Biochemist: The target is a DUF2922 domain-containing protein from Bhargavaea ginsengi: MNQTLELVFKTAGGKRMTLTVDKPREGLTEAEVRQAMDEVIASGVFGTDGHPAESAEAARIVSRGVTDIITA

The starting nanobody, numbered sequentially along its chain, is: EVQLVESGGGLVQAGGSLRLSCAASGFTLSTRGVYWYRQAPGKEREWVAAILRAGIELYADSVKGRFTISRDNSKNTVYLQMNSLKPEDTAVYYCNVQERISKYGAREYWGQGTQVTVSS

Predicted starting complex, target first:
């Protein structure tokens, strides 16, 4: 089972920026995710077109499941 | 008092692997975000990977699937495992620690860097 955590931000220029976390740690809480998004904003490292992430917009888990219909 | 020391760099053939270390003294890494950057000659320094306080790992698109960041709190050390290295990964690699001062800013500390050279 492959899961990704998408962290969605708005930048100062009004664009949307998404950071993708592959195989996120099990048991991540809403508080931990909010703290991480605040960390990203405060760092100034992440942005688009020279505009850093300004605010958190959304965070979501995306899961991809596979069910084999034919097996060996 | 506060020091970050990178190590583990070297010369490696394309397709090879290296593990970089960032060891801290004078403060505790487990409560801070730790970032890896690299700078190739003639280029601007670019972010490569980060491990946030909650253990959330972030990677630049150019290294996803090849590099893995990890933290060993017992050694107060962060690692960057670099696999499937390419010549374009050649750079001086720096670790950077972010200390949150306010919700709008952070203090940062830098190591001196470790050279990684990937030959074809």
């Amino acid at each position: 089972m492959n899961q990704t955590l998408e962290l969605v931000f708005k930048t100062a220029g009004g664009k949307r920026m998404t950071l993708t976390v592959d195989k996120p740690r099990e048991g991540l809480t809403e508080a931990e995710v909010r703290q991480a998004m605040d960390e990203v904003i405060a760092s100034g490292v992440f942005g688009t077109d020279g505009h850093p992430a300004e605010s958190a917009e959304a965070a979501r888990i995306v899961s991809r499941g596979v069910t084999d219909i034919i097996t060996a | 008092e506060v020091q970050l020391v990178e190590s583990g760099g070297g010369l490696v053939q394309a397709g090879g692997s290296l593990r970089l270390s960032c060891a801290a003294s004078g403060f505790t890494l487990s409560t801070r975000g730790v970032y890896w950057y690299r700078q190739a000659p003639g280029k601007e320094r670019e972010w490569v990977a980060a491990i946030l306080r909650a253990g959330i790992e972030l990677y630049a698109d150019s290294v996803k699937g090849r590099f893995t960041i990890s933290r060993d709190n017992s050694k107060n050390t962060v690692y960057l495992q670099m696999n499937s290295l390419k010549p374009e990964d050649t750079a001086v690699y720096y670790c950077n620690v972010q200390e949150r001062i306010s919700k709008y800013g952070a203090r940062e500390y830098w190591g001196q860097g470790t050279q990684v050279t990937v030959s074809s």

Structural biologist: Nothing here is measured; all structures and effects on binding are a model's predictions.

Biochemist: In the first trial, would L58M, R100L and Y104N together be expected to mature affinity?

Structural biologist: No, predicted affinity erodes. Binder Met58 keeps leucine's contact with target Phe46 but trades Leu19 for Val40. In CDR3, Leu100 only grazes target Ala42, where arginine packed, and position 104 has no stable partner either way. No single replacement can be blamed. The starting design remains the template, our best so far.

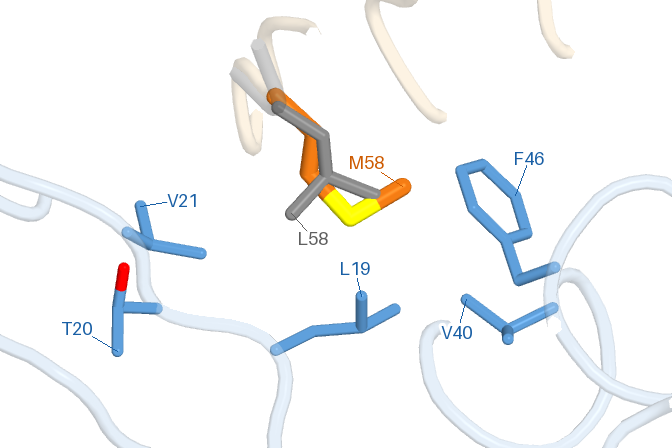
L58M near target Leu19, Val40 and Phe46, with the old side chain gray, the new one orange and target residues blue. In every panel, a dashed line is a polar contact in that particular model; a bond that most other predictions lack is treated as absent in the text.

Biochemist: Is L52N with E57D and Y104F an improvement or a regression?

Structural biologist: A large predicted regression, with no reliable placement of the nanobody. Its CDR2 Leu52 lay against target Ala36 and Glu39, while the other two positions made little contact, so I suspect the loss of leucine.

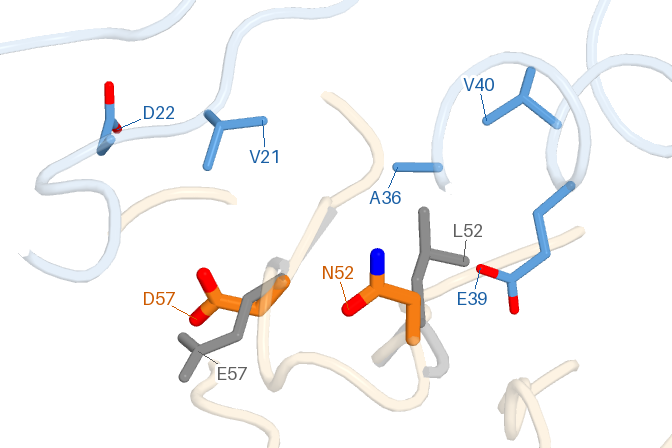
L52N and E57D overlaid on the earlier pose, near target Val21, Ala36 and Glu39.

Biochemist: Is it true that R32Y would leave binding unaffected?

Structural biologist: Yes, essentially, in the model. Arginine and tyrosine at this CDR1 position both just brush target Glu39. The template stands.

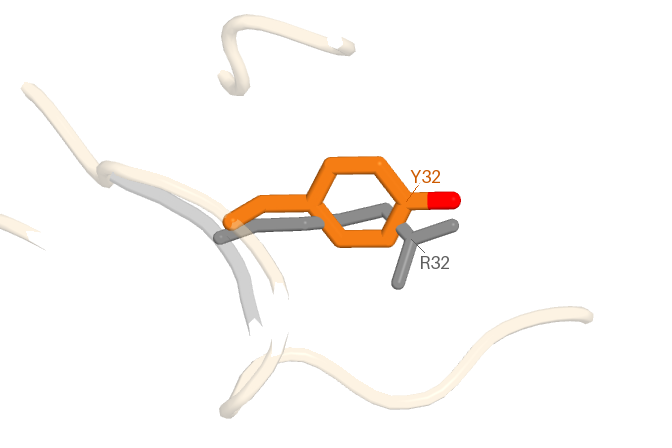
R32Y, with no target residue near enough to draw.

Biochemist: Would R53N count as affinity-maturing?

Structural biologist: No, predicted affinity stays flat, so Arg53 remains in CDR2. Asparagine gives up packing against target Gln35 and Glu39 but keeps the backbone hydrogen bond to Glu39, which needs no particular side chain. Binder Tyr104 also meets target Ile41, perhaps compensating.

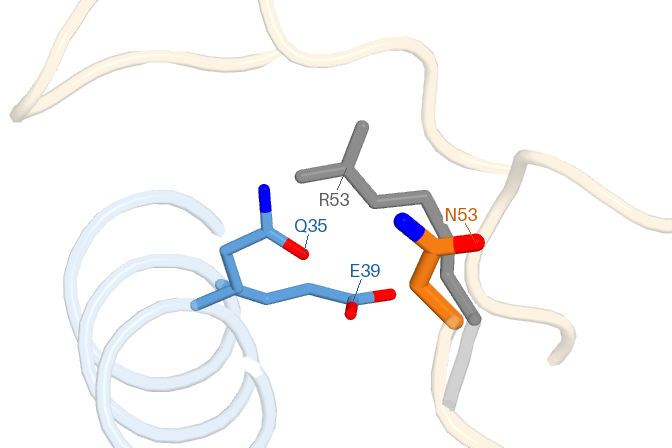
R53N beside target Gln35 and Glu39.

Biochemist: Does L52D alone improve on the template or fall behind?

Structural biologist: It falls far behind in the predictions, and no dependable pose emerges. Aspartate probably suffers twice, losing leucine's hydrophobic contact with target Ala36 and bringing a negative charge beside target Glu39.

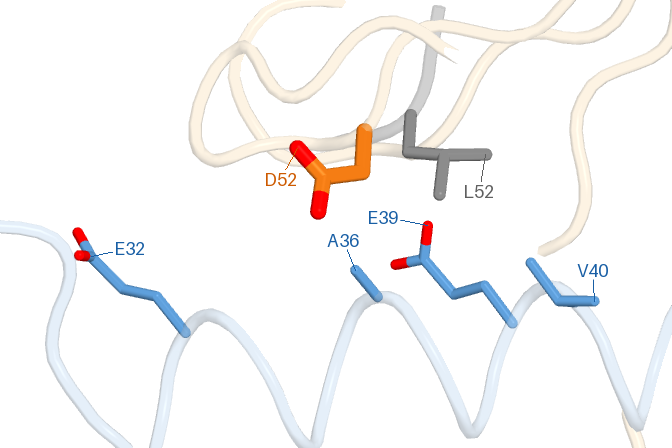
L52D with target Glu32, Ala36, Glu39 and Val40.

Biochemist: Would R100Q leave binding unchanged?

Structural biologist: No, predicted binding rises, and Gln100 enters the template. It rests on target Ala42 as arginine did, but binder Tyr104 now packs against target Ile41 and Glu54 and hydrogen-bonds to the Glu54 backbone. The shorter, neutral side chain may let CDR3 settle closer.

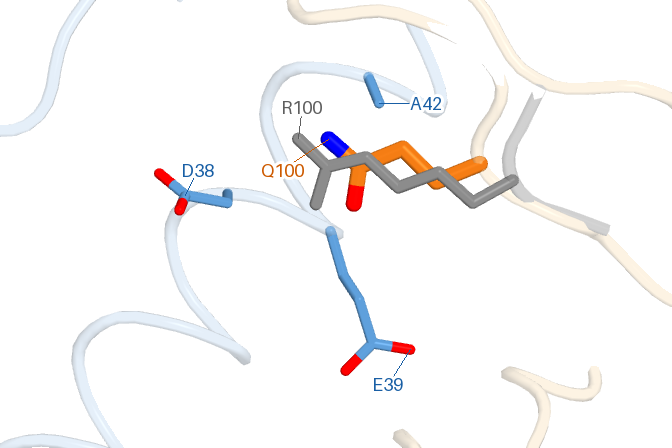
R100Q near target Asp38, Glu39 and Ala42.

Biochemist: Would you consider A106V an affinity-maturing replacement?

Structural biologist: Yes, modelled affinity improves, and it is carried forward. In CDR3, alanine hardly reached target Ala42, whereas valine's extra methyl groups allow real packing. That apparently outweighs binder Leu52 losing its hold on target Glu39.

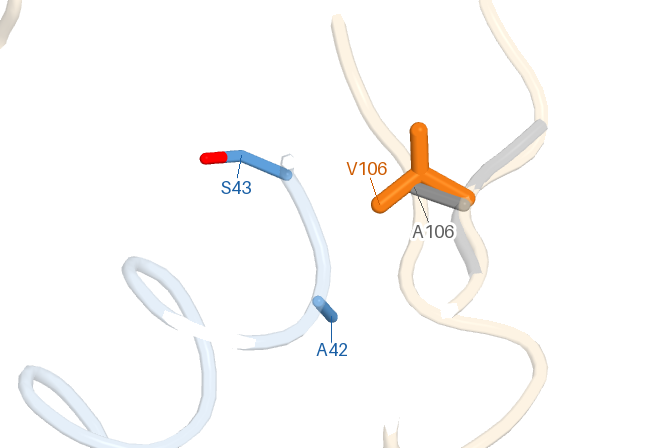
A106V beside target Ala42 and Ser43.

Biochemist: Are R32Y, S102G and R107I together a step forward or back?

Structural biologist: Neither; predicted binding is on par, and none is kept. Binder positions 32 and 107 lack lasting contacts before and after, and 102 only skims target Ala42. Binder Leu52 regains target Glu39 without evident benefit.

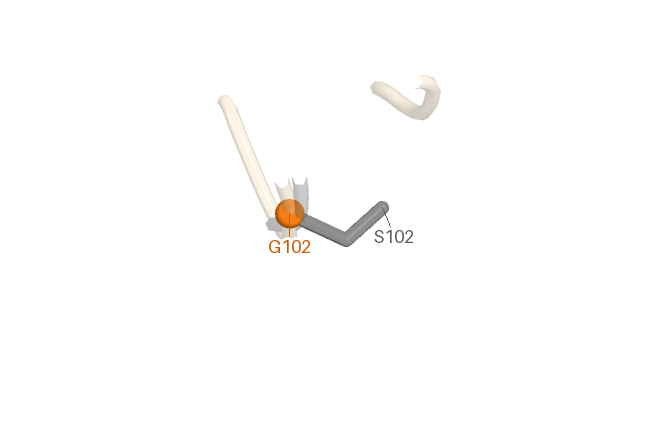
S102G, with no target residue within drawing range.

Biochemist: Is binding indifferent to L52Y?

Structural biologist: Essentially yes, as computed, so leucine stays. The ring extends packing from target Ala36 to Glu39 and Val40, and the backbone of binder Gly33 gains a hydrogen bond to Glu39. However, binder Arg53 loses its packing, backbone hydrogen bond and salt bridge with that glutamate. Gains and losses may cancel.

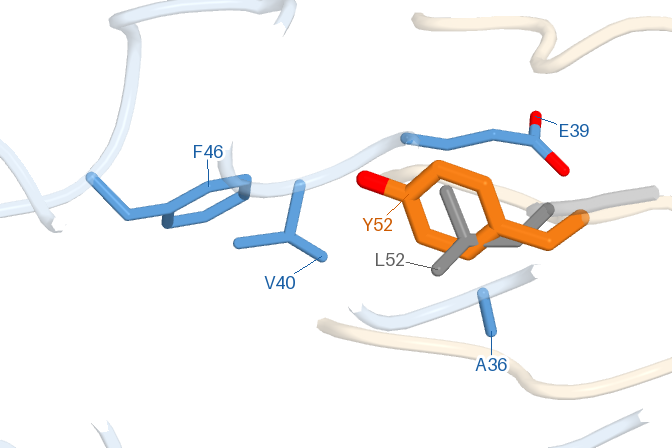
L52Y among target Ala36, Glu39, Val40 and Phe46.

Biochemist: Would Y104G mature affinity?

Structural biologist: No, it is predicted to erode it. Glycine merely brushes target Ala42, giving up tyrosine's packing against target Ile41 and Glu54 and its hydrogen bond. New contacts elsewhere, including a hydrogen bond from binder Lys64 to target Thr20, seem insufficient to compensate.

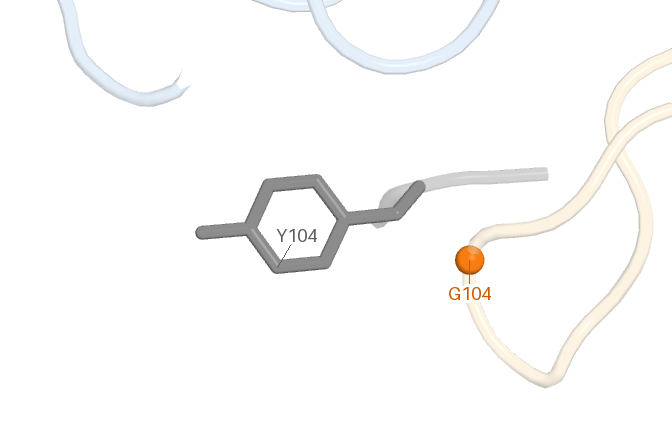
Y104G, with the old binder overlaid on the new pose and no target residue close enough to show.

Biochemist: Is L52V an improvement or a regression against the template?

Structural biologist: A predicted regression. Valine still meets target Ala36, and binder Tyr35 adds target Ser43, so the contacts don't explain it. Perhaps the shorter, beta-branched side chain fills the space less well.

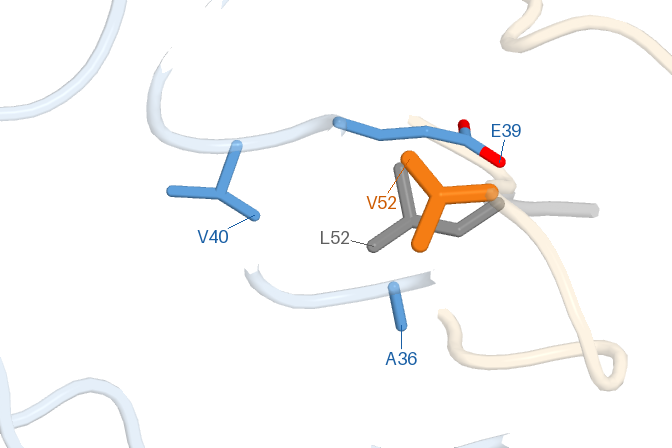
L52V near target Ala36, Glu39 and Val40.

Biochemist: Is it true that Y35K would make no difference?

Structural biologist: No, predicted binding drops sharply. Tyr35 in CDR1 leaned on target Phe46, while lysine finds no steady partner. A flexible, charged chain is probably a poor substitute for a ring on this hydrophobic surface. The binder also loses Arg53's salt bridge and the packing of Gln100 and Tyr104 against target Ala42 and Ile41, respectively.

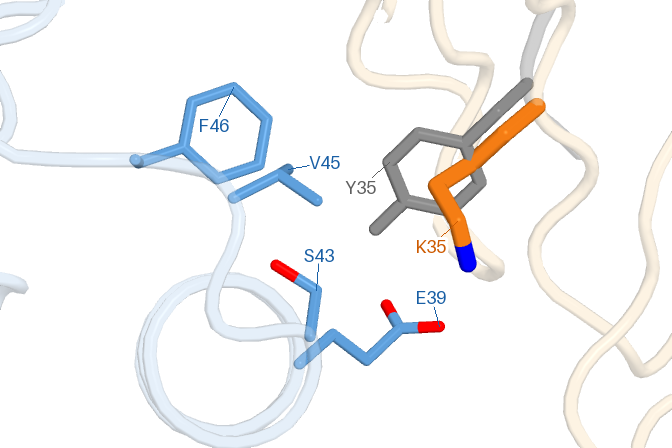
Y35K with target Glu39, Ser43, Val45 and Phe46.

Biochemist: Would G33A, L52F and K103R together be affinity-maturing?

Structural biologist: Yes, predicted affinity rises, and all three join the template. Binder Phe52 covers target Ala36, Glu39 and Val40, where leucine held only Ala36. In CDR3, Arg103 turns lysine's glancing contacts into hydrogen bonds to the backbones of target Ala42 and Glu54, the former through its own backbone. Binder Ala33 grazes target Glu39, where glycine had no stable contact, and binder Ile56 gains target Ala36. This trial cannot apportion the credit.

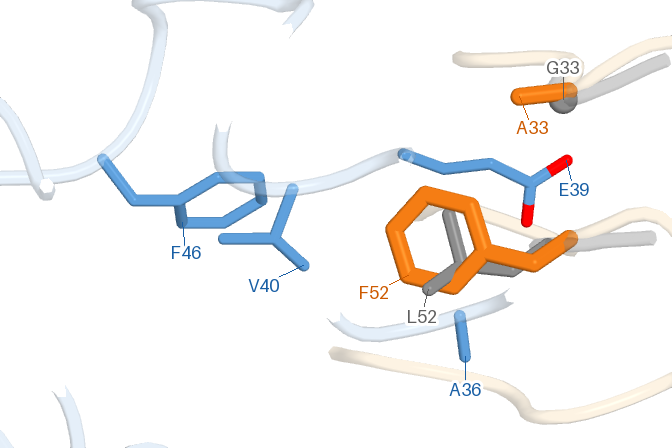
L52F and G33A near target Ala36, Glu39, Val40 and Phe46.

Biochemist: Does F52V advance binding or set it back?

Structural biologist: The model predicts a large setback. Valine scarcely reaches target Ala36 and Glu39 and misses Val40. Binder Ile56 also loses target Leu28 and Ala36, and binder Arg103 its bond to target Ala42. Bulk at 52 seems to support the surrounding interface.

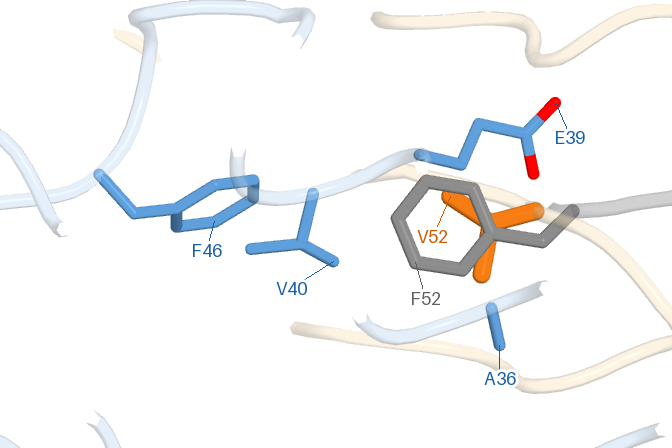
F52V among target Ala36, Glu39, Val40 and Phe46.

Biochemist: Would Y35R, F52Q and G105S leave binding as it is?

Structural biologist: No, computed binding falls steeply, and the pose becomes uncertain. Polar side chains replace the rings that covered target Val45 and Phe46 and target Ala36, Glu39 and Val40. Those losses are likelier causes than the change at binder Gly105, which only skimmed target Ala42, though none is isolated here.

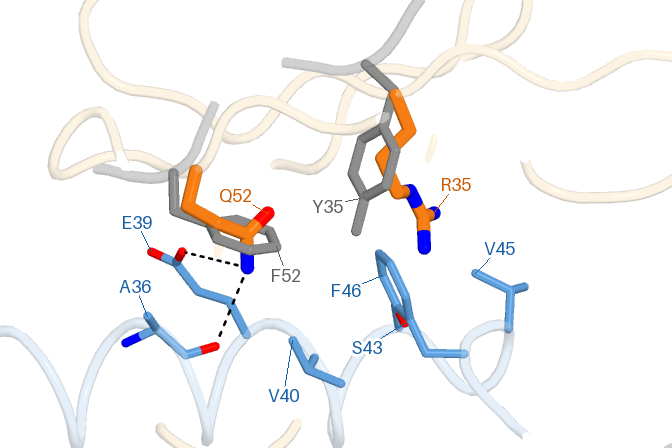
F52Q and Y35R with target Ala36, Glu39, Val40, Val45 and Phe46.

Biochemist: Would Y104V qualify as affinity-maturing?

Structural biologist: No, modelled affinity declines. Valine makes only faint contact with target Ile41 and Ala42, losing tyrosine's packing and its hydrogen bond to target Glu54. Neighbouring binder Arg103 loses its hydrogen bonds too. As with glycine, a smaller side chain seems unable to span this site.

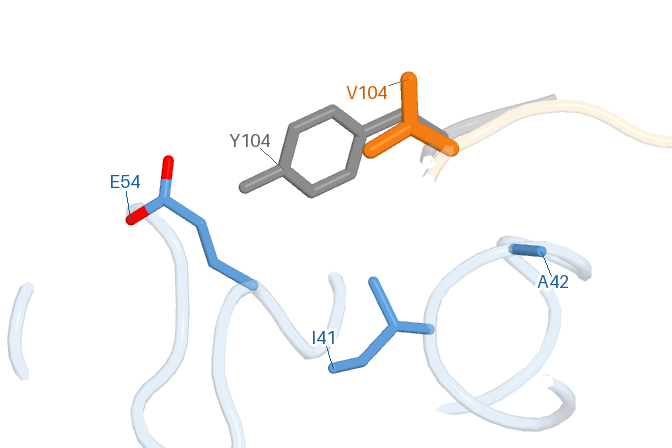
Y104V beside target Ile41, Ala42 and Glu54.

Biochemist: Which design comes out best overall?

Structural biologist: The template carrying G33A, L52F, R100Q, K103R and A106V. It is predicted to bind far better than the start, with a confidently modelled interface: EVQLVESGGGLVQAGGSLRLSCAASGFTLSTRAVYWYRQAPGKEREWVAAIFRAGIELYADSVKGRFTISRDNSKNTVYLQMNSLKPEDTAVYYCNVQEQISRYGVREYWGQGTQVTVSS

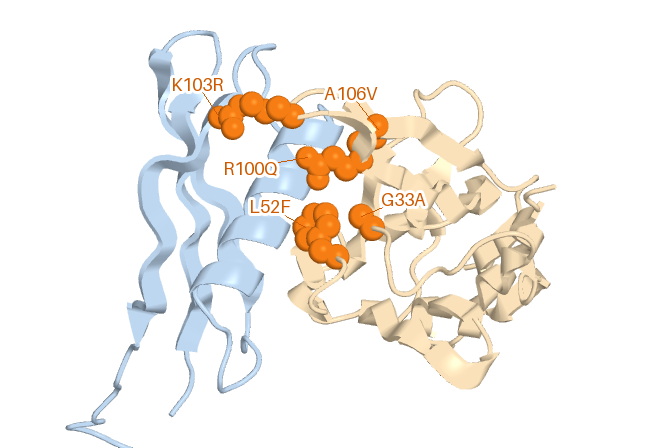
The whole final complex, with the target pale blue, the binder pale orange and side chains that differ from the start as orange spheres.

Biochemist: So what does this target want from a binder?

Structural biologist: The predictions favor a bulky, largely nonpolar residue at binder position 52, against the target helix bearing Ala36, Glu39 and Val40. The best design has phenylalanine, though its advantage over leucine is never isolated. Binder Tyr35 and Trp47 supply rings for target Val45 and Phe46, and binder Ile56 and Leu58 extend the hydrophobic surface; of these four, only Tyr35 is tested alone.

In CDR3, they favor neutral Gln100 and nonpolar Val106 against target Ala42, with Tyr104 reaching target Ile41 and Glu54. Binder Arg103 may help through hydrogen bonds, while positions 32 and 53 look more tolerant. Avoid aspartate, valine and probably polar amides at 52, lysine and probably arginine at 35, and small side chains at 104.